How can an antibody grip a surface where charged side chains lie among greasy ones and exposed strand backbone? That is the problem posed by this site on a DUF2835 domain-containing protein from Halomonas. All structures here are computed, and every verdict on binding is a prediction from a modelled interface, not a measurement.

The target sequence is: MHSIDVILHLSVTECLAYYEGRYDNVRARSVDGRWVVFPAHAVQRVVGHEGVHGVFRITFTDQGRFHHIVPLNRY

The starting antibody Fv, our first baseline, is: VH: EVHLVESGGGLVQPGRSLRLSCAASGFTFSDYAMHWVRQAPGKGLEWVSDILGPESYTGYADSVKGRFTVSRDNAKNSLYLQMNSLRGEDTAIYYCAKNNQPGKYEYNADMAVWGQGTTVTVSS VL: DIQMTQSPILLSASVGDRVTITCRASQSILNDLNWYQQRTNGSPRLLIYAASNLQSGVPSRFSGSGSGTDFTLTINSLQPDDEADYYCQQVDNFILQTFGAGTRLEIK

Backbone model:
């Protein structure tokens, strides 16, 4: 298991785009400046009334598959 | 030395299917995201599809979503594009490209090495 | 969706000239912009990644600058081999990629 902390700023409209099946994946910037890809359905687990805003910890398997997302600090 | 060789292009009628292949060598194929980009005659570059190294993440341009499927066989160092329900507007040279940096879930889409391309012509 | 506007469409210049090509995004893409060269009958070649980083093996006369919405590719001391089409490229948060329409650079 590997974890990385990412910064997310997705509006309600951007979150809705994946509910409509337009996008399968999200790319987000890590706190340490890397670009990280994870499945768009992970956003559903952390979406609030105004979209997704804050720092989130994403855990990947050793094979690089998405495992888990938790909020660390919401904005 | 990194090499990418596309194959499988040809002349097909609208509504038919083709499967493109890209043979890769000179790098640890499974560590890198791979890309398909096309170029219609006399036109610019158009992104088609991506697939990450563990084959868990794929992306598609809206113009091909639902009709094209990208896949990879890491044991054979091969990238594939299955193209179904072909249309005239799919006529292009199709390139495969290797991402610049390795990564399982890190992704920048900076396409460092490109093949020579394979030509697909969709015509009645 | 992010739209990329590349200008000029056609540029004509002489060996030794300094030329610039611009790319504008419809909204901020930070520094997530790449530049490619494509010579006639050739495959694309990565020149610049992350707005300003020179790809290995690319001559130092090429440089990139900009962030946010406005980006520039500069070629100092133009050489005959620089005659090509040039494309910018961006990637958005959903791994959607967009190339600019291209700039044809002709050498007189």

Residues are numbered sequentially along each chain.

What happens with heavy-chain S56G and light-chain F94T, given that S56 grazes target R65 and F94 rests against target E14 and Y23? Predicted binding is reduced. The mutant has no reliable pose, so lost aromatic packing is only a possible cause, and neither swap can be singled out.

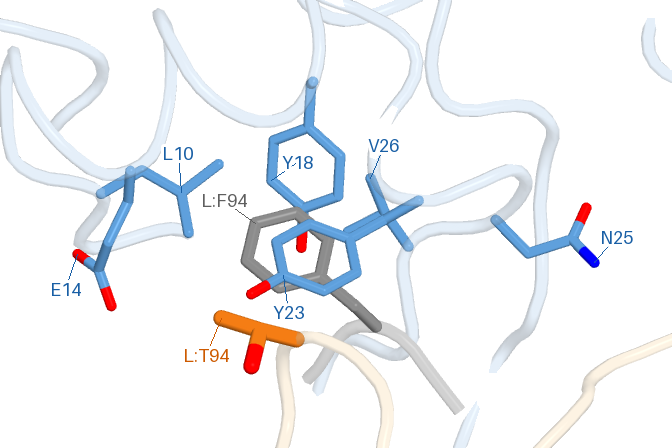
Light-chain F94T near target E14 and Y23, with the old side chain gray, the new one orange and target residues blue. Dashes in these pictures mark polar contacts in a single prediction; some don't hold up in repeat predictions, and the text doesn't count them.

How does light-chain F94Y fare, adding a hydroxyl to the ring beside target E14 and Y23? It leaves predicted binding essentially unchanged. The tyrosine lies against target Y18 and Y23, suggesting that either ring suits this aromatic patch. The baseline keeps F94.

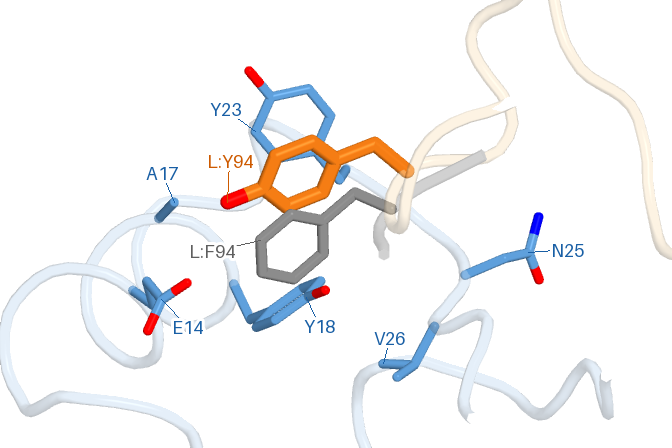
Light-chain F94Y near target E14, Y18 and Y23.

Heavy-chain Y107 contacts target V37 and makes backbone hydrogen bonds with target R27 and W35. What if Y107F accompanies light-chain F94S, at the aromatic patch? The pair reduces predicted binding, and no dependable pose emerges. Phenylalanine keeps a ring and serine does not, which casts suspicion on F94S without isolating it.

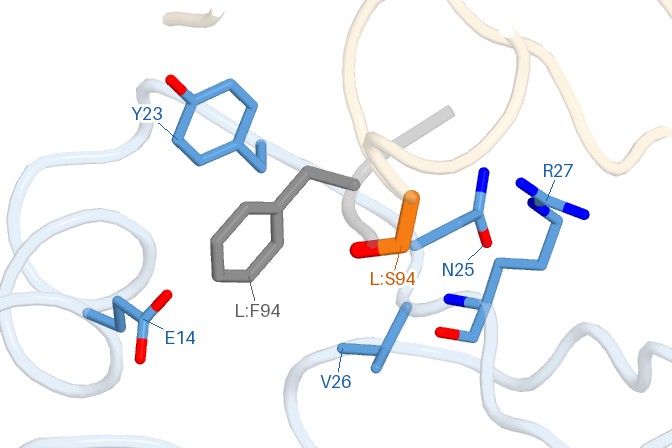
Light-chain F94S laid onto the earlier pose, near target E14 and Y23.

Light-chain N31 brushes target R29, while light-chain I95 sits against target N25, R27 and V37. What does N31E/I95V do? Predicted binding is improved, and this mutant becomes the baseline. V95 still meets N25 and V37, E31 has no consistent partner, and light-chain L30 gains contact with target W35. A smaller side chain may settle better, or the acid may complement nearby target arginines.

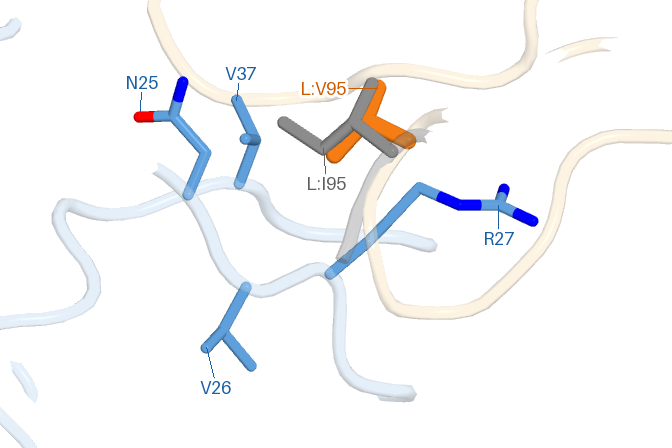
Light-chain I95V near target N25, R27 and V37.

What follows from heavy-chain P54M with light-chain N93S, when P54 skims target Q63 and R65 and N93 pairs its backbone with that of target R27? Predicted binding is greatly reduced. Both new residues keep those contacts, so the contacts do not explain it. Losing proline's rigidity or changing a loop's preferred shape might matter.

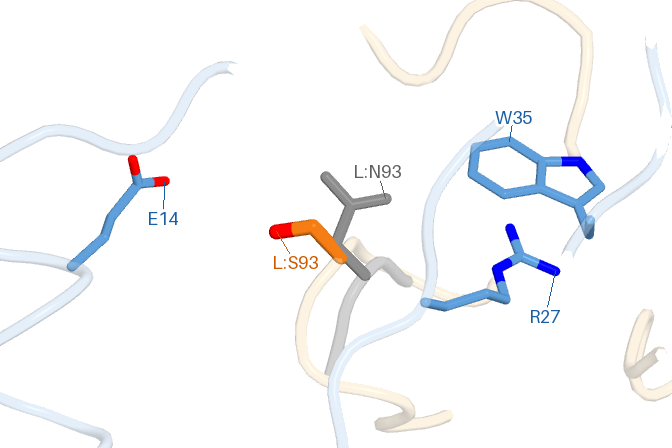
Light-chain N93S near target E14, R27 and W35.

Heavy-chain E106 forms a salt bridge with target R34, and light-chain V91 meets target R27 through packing and a backbone hydrogen bond. How do E106M and V91Y fare together? They sharply reduce predicted binding, leaving no trustworthy pose. Methionine cannot form the salt bridge and tyrosine may crowd R27, so either could be responsible.

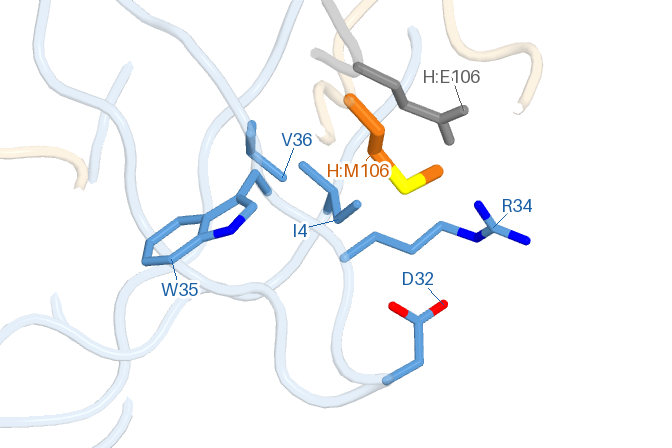
Heavy-chain E106M near target R34, W35 and V36.

Heavy-chain K104 hydrogen-bonds to the backbone of target D62 and leans on target G64. What is the effect of K104S? Predicted binding is about the same, and the swap is not kept. Serine only grazes target Q63 and G64, so the lysine's hydrogen bond seems to add little, perhaps because water can replace it.

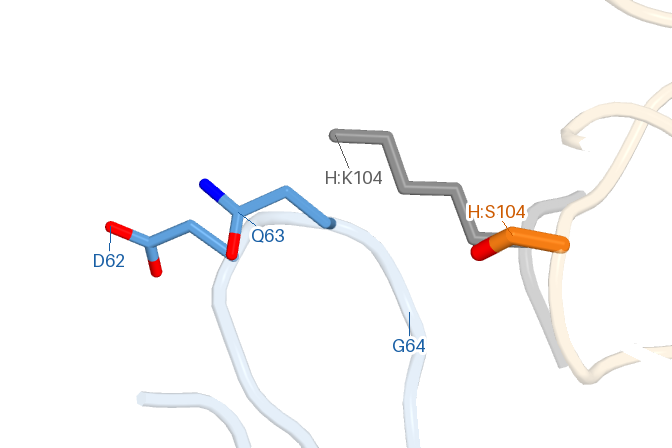
Heavy-chain K104S near target D62, Q63 and G64.

What about light-chain F94Y/V95Q, where F94 now touches target E14, Y18 and Y23, and V95 touches target N25 and V37? Here predicted binding is greatly reduced, and the mutant cannot be placed with confidence. Since F94Y alone is neutral in the starting design, V95Q is the likelier cause, putting a polar amide beside nonpolar V37.

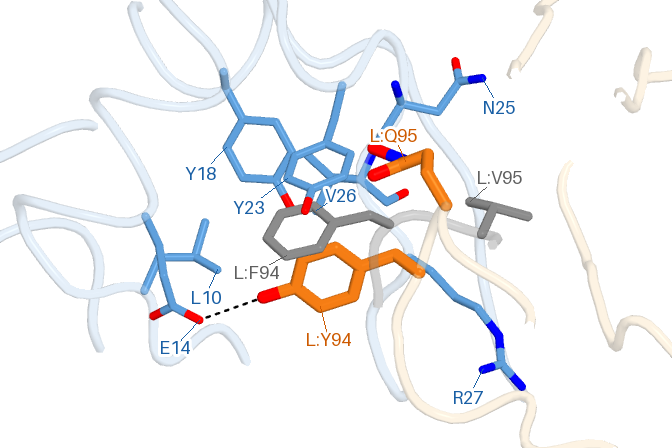
Light-chain F94Y/V95Q near target Y18, Y23 and N25.

With light-chain V91 against target R27 and light-chain F94 on the aromatic patch, what does V91R/F94G bring? Predicted binding is reduced. The pose shifts, and both new residues just reach target W35, with G94 also brushing R27. Heavy-chain D50 and E55 gain salt bridges to target R27 and R65 respectively, but R27 loses its bonds to light-chain D32 and heavy-chain Y107. The new pairings apparently do not repay the lost ones and the missing ring.

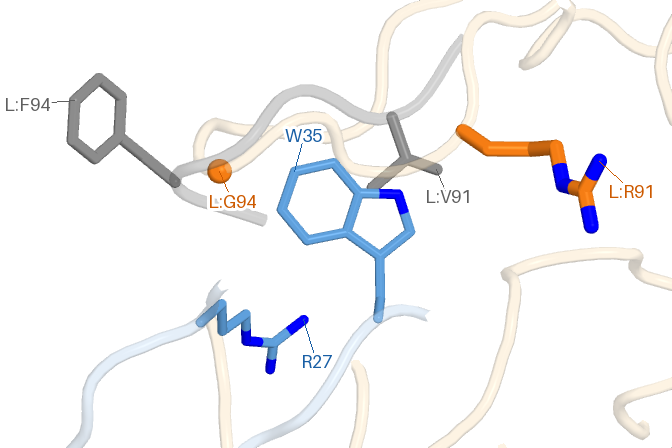
Light-chain V91R/F94G near target R27 and W35, with the old binder laid onto the new pose.

In the baseline, heavy-chain Y57 lightly touches target N25 and V37, and heavy-chain K104 reaches target D62 and G64. How does Y57I/K104S compare? Predicted binding is reduced by a wide margin. I57 rests on N25, S104 has no lasting contact, and light-chain V95 gains target V26 and R27. Because K104S alone is neutral, Y57I or the combination is implicated, though the contacts offer no clear reason.

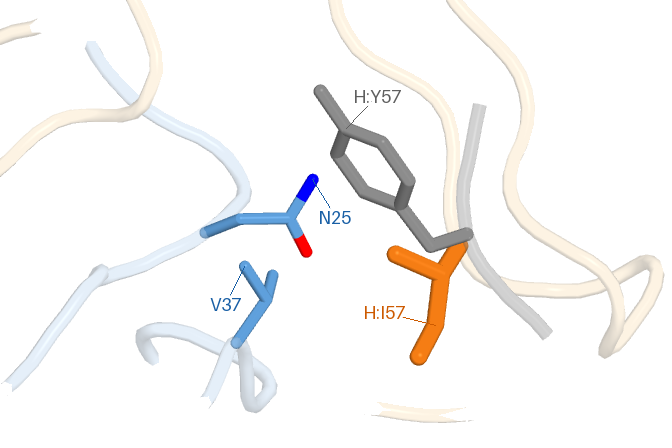
Heavy-chain Y57I near target N25 and V37.

What if heavy-chain E106Q, at the salt bridge to target R34, joins light-chain N93D, at the backbone bond to target R27? The result is reduced predicted binding. Q106 still touches R34 but loses the charge pairing, while D93 keeps its backbone bond and brings a negative charge near target E14. Both electrostatic changes plausibly cost something.

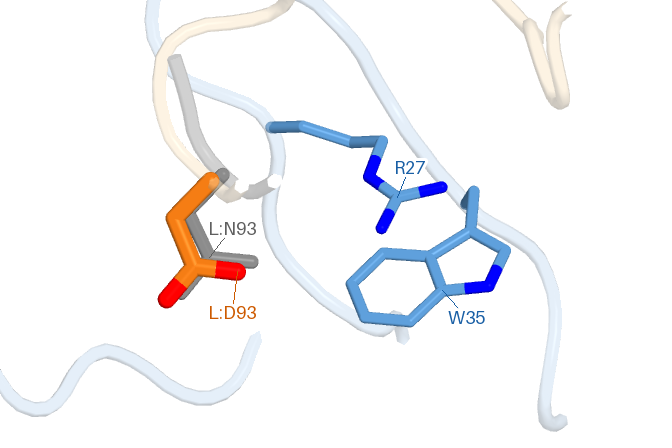
Light-chain N93D near target R27 and W35.

How does light-chain F94T/V95D fare, replacing the ring on target E14, Y18 and Y23 and the valine on target N25 and V37? It reduces predicted binding severely. With no credible pose to inspect, we can only infer that removing the ring and pressing a charge against V37 are unfavorable.

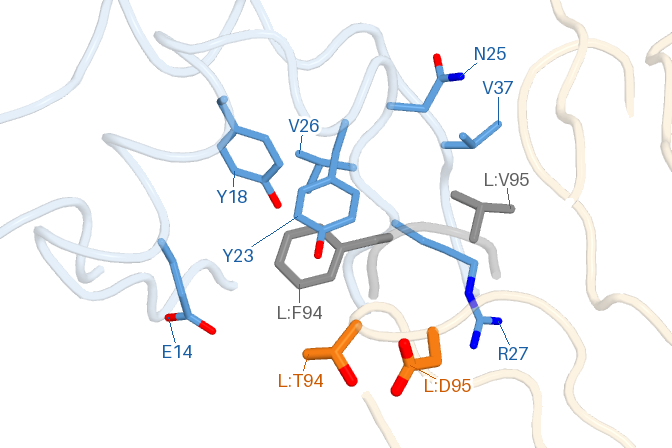
Light-chain F94T/V95D laid onto the earlier pose, near target Y23, N25 and V37.

What does heavy-chain Y57R do, where the tyrosine only skims target N25 and V37? This swap improves predicted binding and enters the baseline. The arginine lies along target N25 and P39, and light-chain F94 picks up target L10. No salt bridge to R57 appears, so the benefit may come from a long, flexible side chain reaching where branched isoleucine cannot.

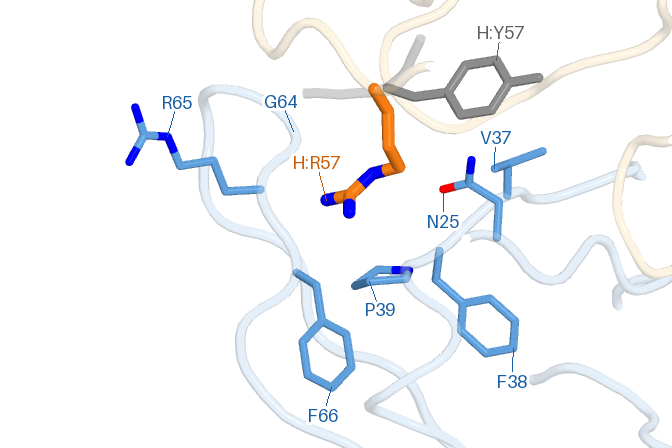
Heavy-chain Y57R near target N25, V37 and P39.

Heavy-chain K104 still contacts target D62 and G64, so how does K104S behave on this baseline? Predicted binding is effectively unchanged, and K104 stays. Serine sits against G64 without the D62 bond, and a salt bridge between light-chain D1 and target R22 disappears. Neither interaction seems decisive.

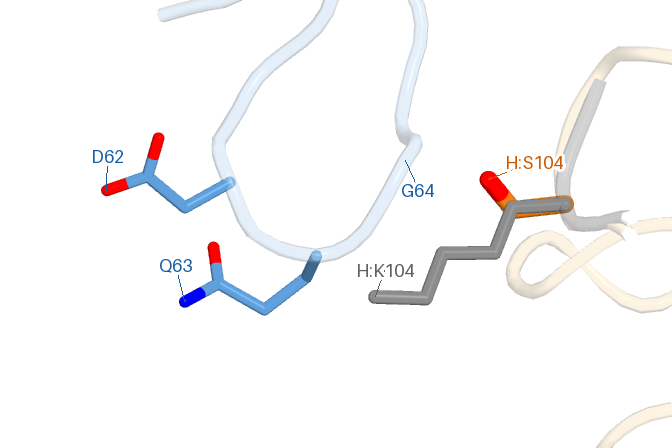
Heavy-chain K104S beside target D62, Q63 and G64.

Light-chain F94 now contacts target L10, E14 and Y23, with its neighbor V95 on target N25 and V37. What comes of F94W/V95Y? Predicted binding is strongly reduced. W94 meets target E14, Y18, Y23 and V26 but not L10, Y95 keeps the valine's partners, and light-chain D1 loses its bridge to target R22. These contacts hardly explain so large a drop, though the added bulk may strain the loop.

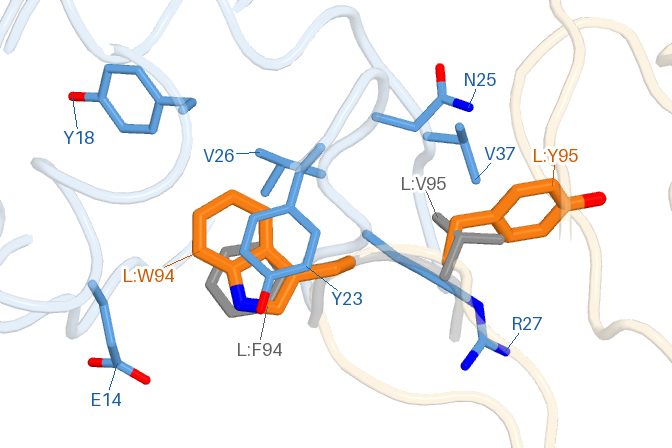
Light-chain F94W/V95Y near target Y18, Y23, N25 and V37.

Heavy-chain E55 forms a salt bridge with target R65, and light-chain N93 hydrogen-bonds to the backbone of target R27. What happens with E55I and N93R together? Predicted binding is improved, and both swaps are kept. I55 gives up the bridge and nestles against target G64 and R65. R93 retains the backbone pairing, forms a salt bridge with target E14, touches target L10 and hydrogen-bonds to the backbone of target H9. Complementing E14 is an appealing explanation, but neither swap is tested alone.

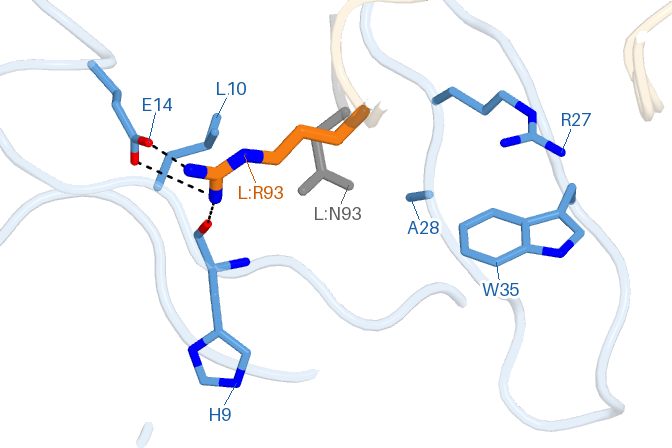
Light-chain N93R near target H9, L10, E14 and R27.

The best design carries heavy-chain E55I/Y57R and light-chain N31E/N93R/I95V. Its predicted binding is greatly improved over the start, and its interface is modelled with confidence.

Its sequence is: VH: EVHLVESGGGLVQPGRSLRLSCAASGFTFSDYAMHWVRQAPGKGLEWVSDILGPISRTGYADSVKGRFTVSRDNAKNSLYLQMNSLRGEDTAIYYCAKNNQPGKYEYNADMAVWGQGTTVTVSS VL: DIQMTQSPILLSASVGDRVTITCRASQSILEDLNWYQQRTNGSPRLLIYAASNLQSGVPSRFSGSGSGTDFTLTINSLQPDDEADYYCQQVDRFVLQTFGAGTRLEIK

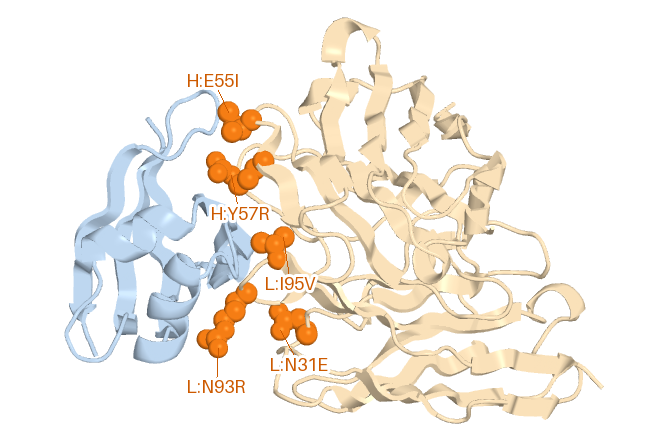
The whole final complex, with the target pale blue, the binder pale orange and side chains that differ from the start as orange spheres.

What, then, does this target want? The predictions favor keeping the backbone pairing of heavy-chain Y105 and Y107 with target V37 and W35, and of light-chain position 93 with target R27. Around it, they favor complementary charges: light-chain E31 and D32 facing target R29 and R27, heavy-chain E106 facing target R34, and light-chain R93 facing target E14. For packing, they favor phenylalanine or tyrosine at light-chain 94, compact nonpolar residues at light-chain 91 and 95, and arginine at heavy-chain 57. Isoleucine is accommodated at heavy-chain 55, and heavy-chain 104 accepts lysine or serine.

Mostly on the evidence of paired swaps, the predictions argue against removing the ring at light-chain 94, placing polar or bulky residues at light-chain 91 or 95, putting an acid near target E14, or neutralizing the partner of target R34.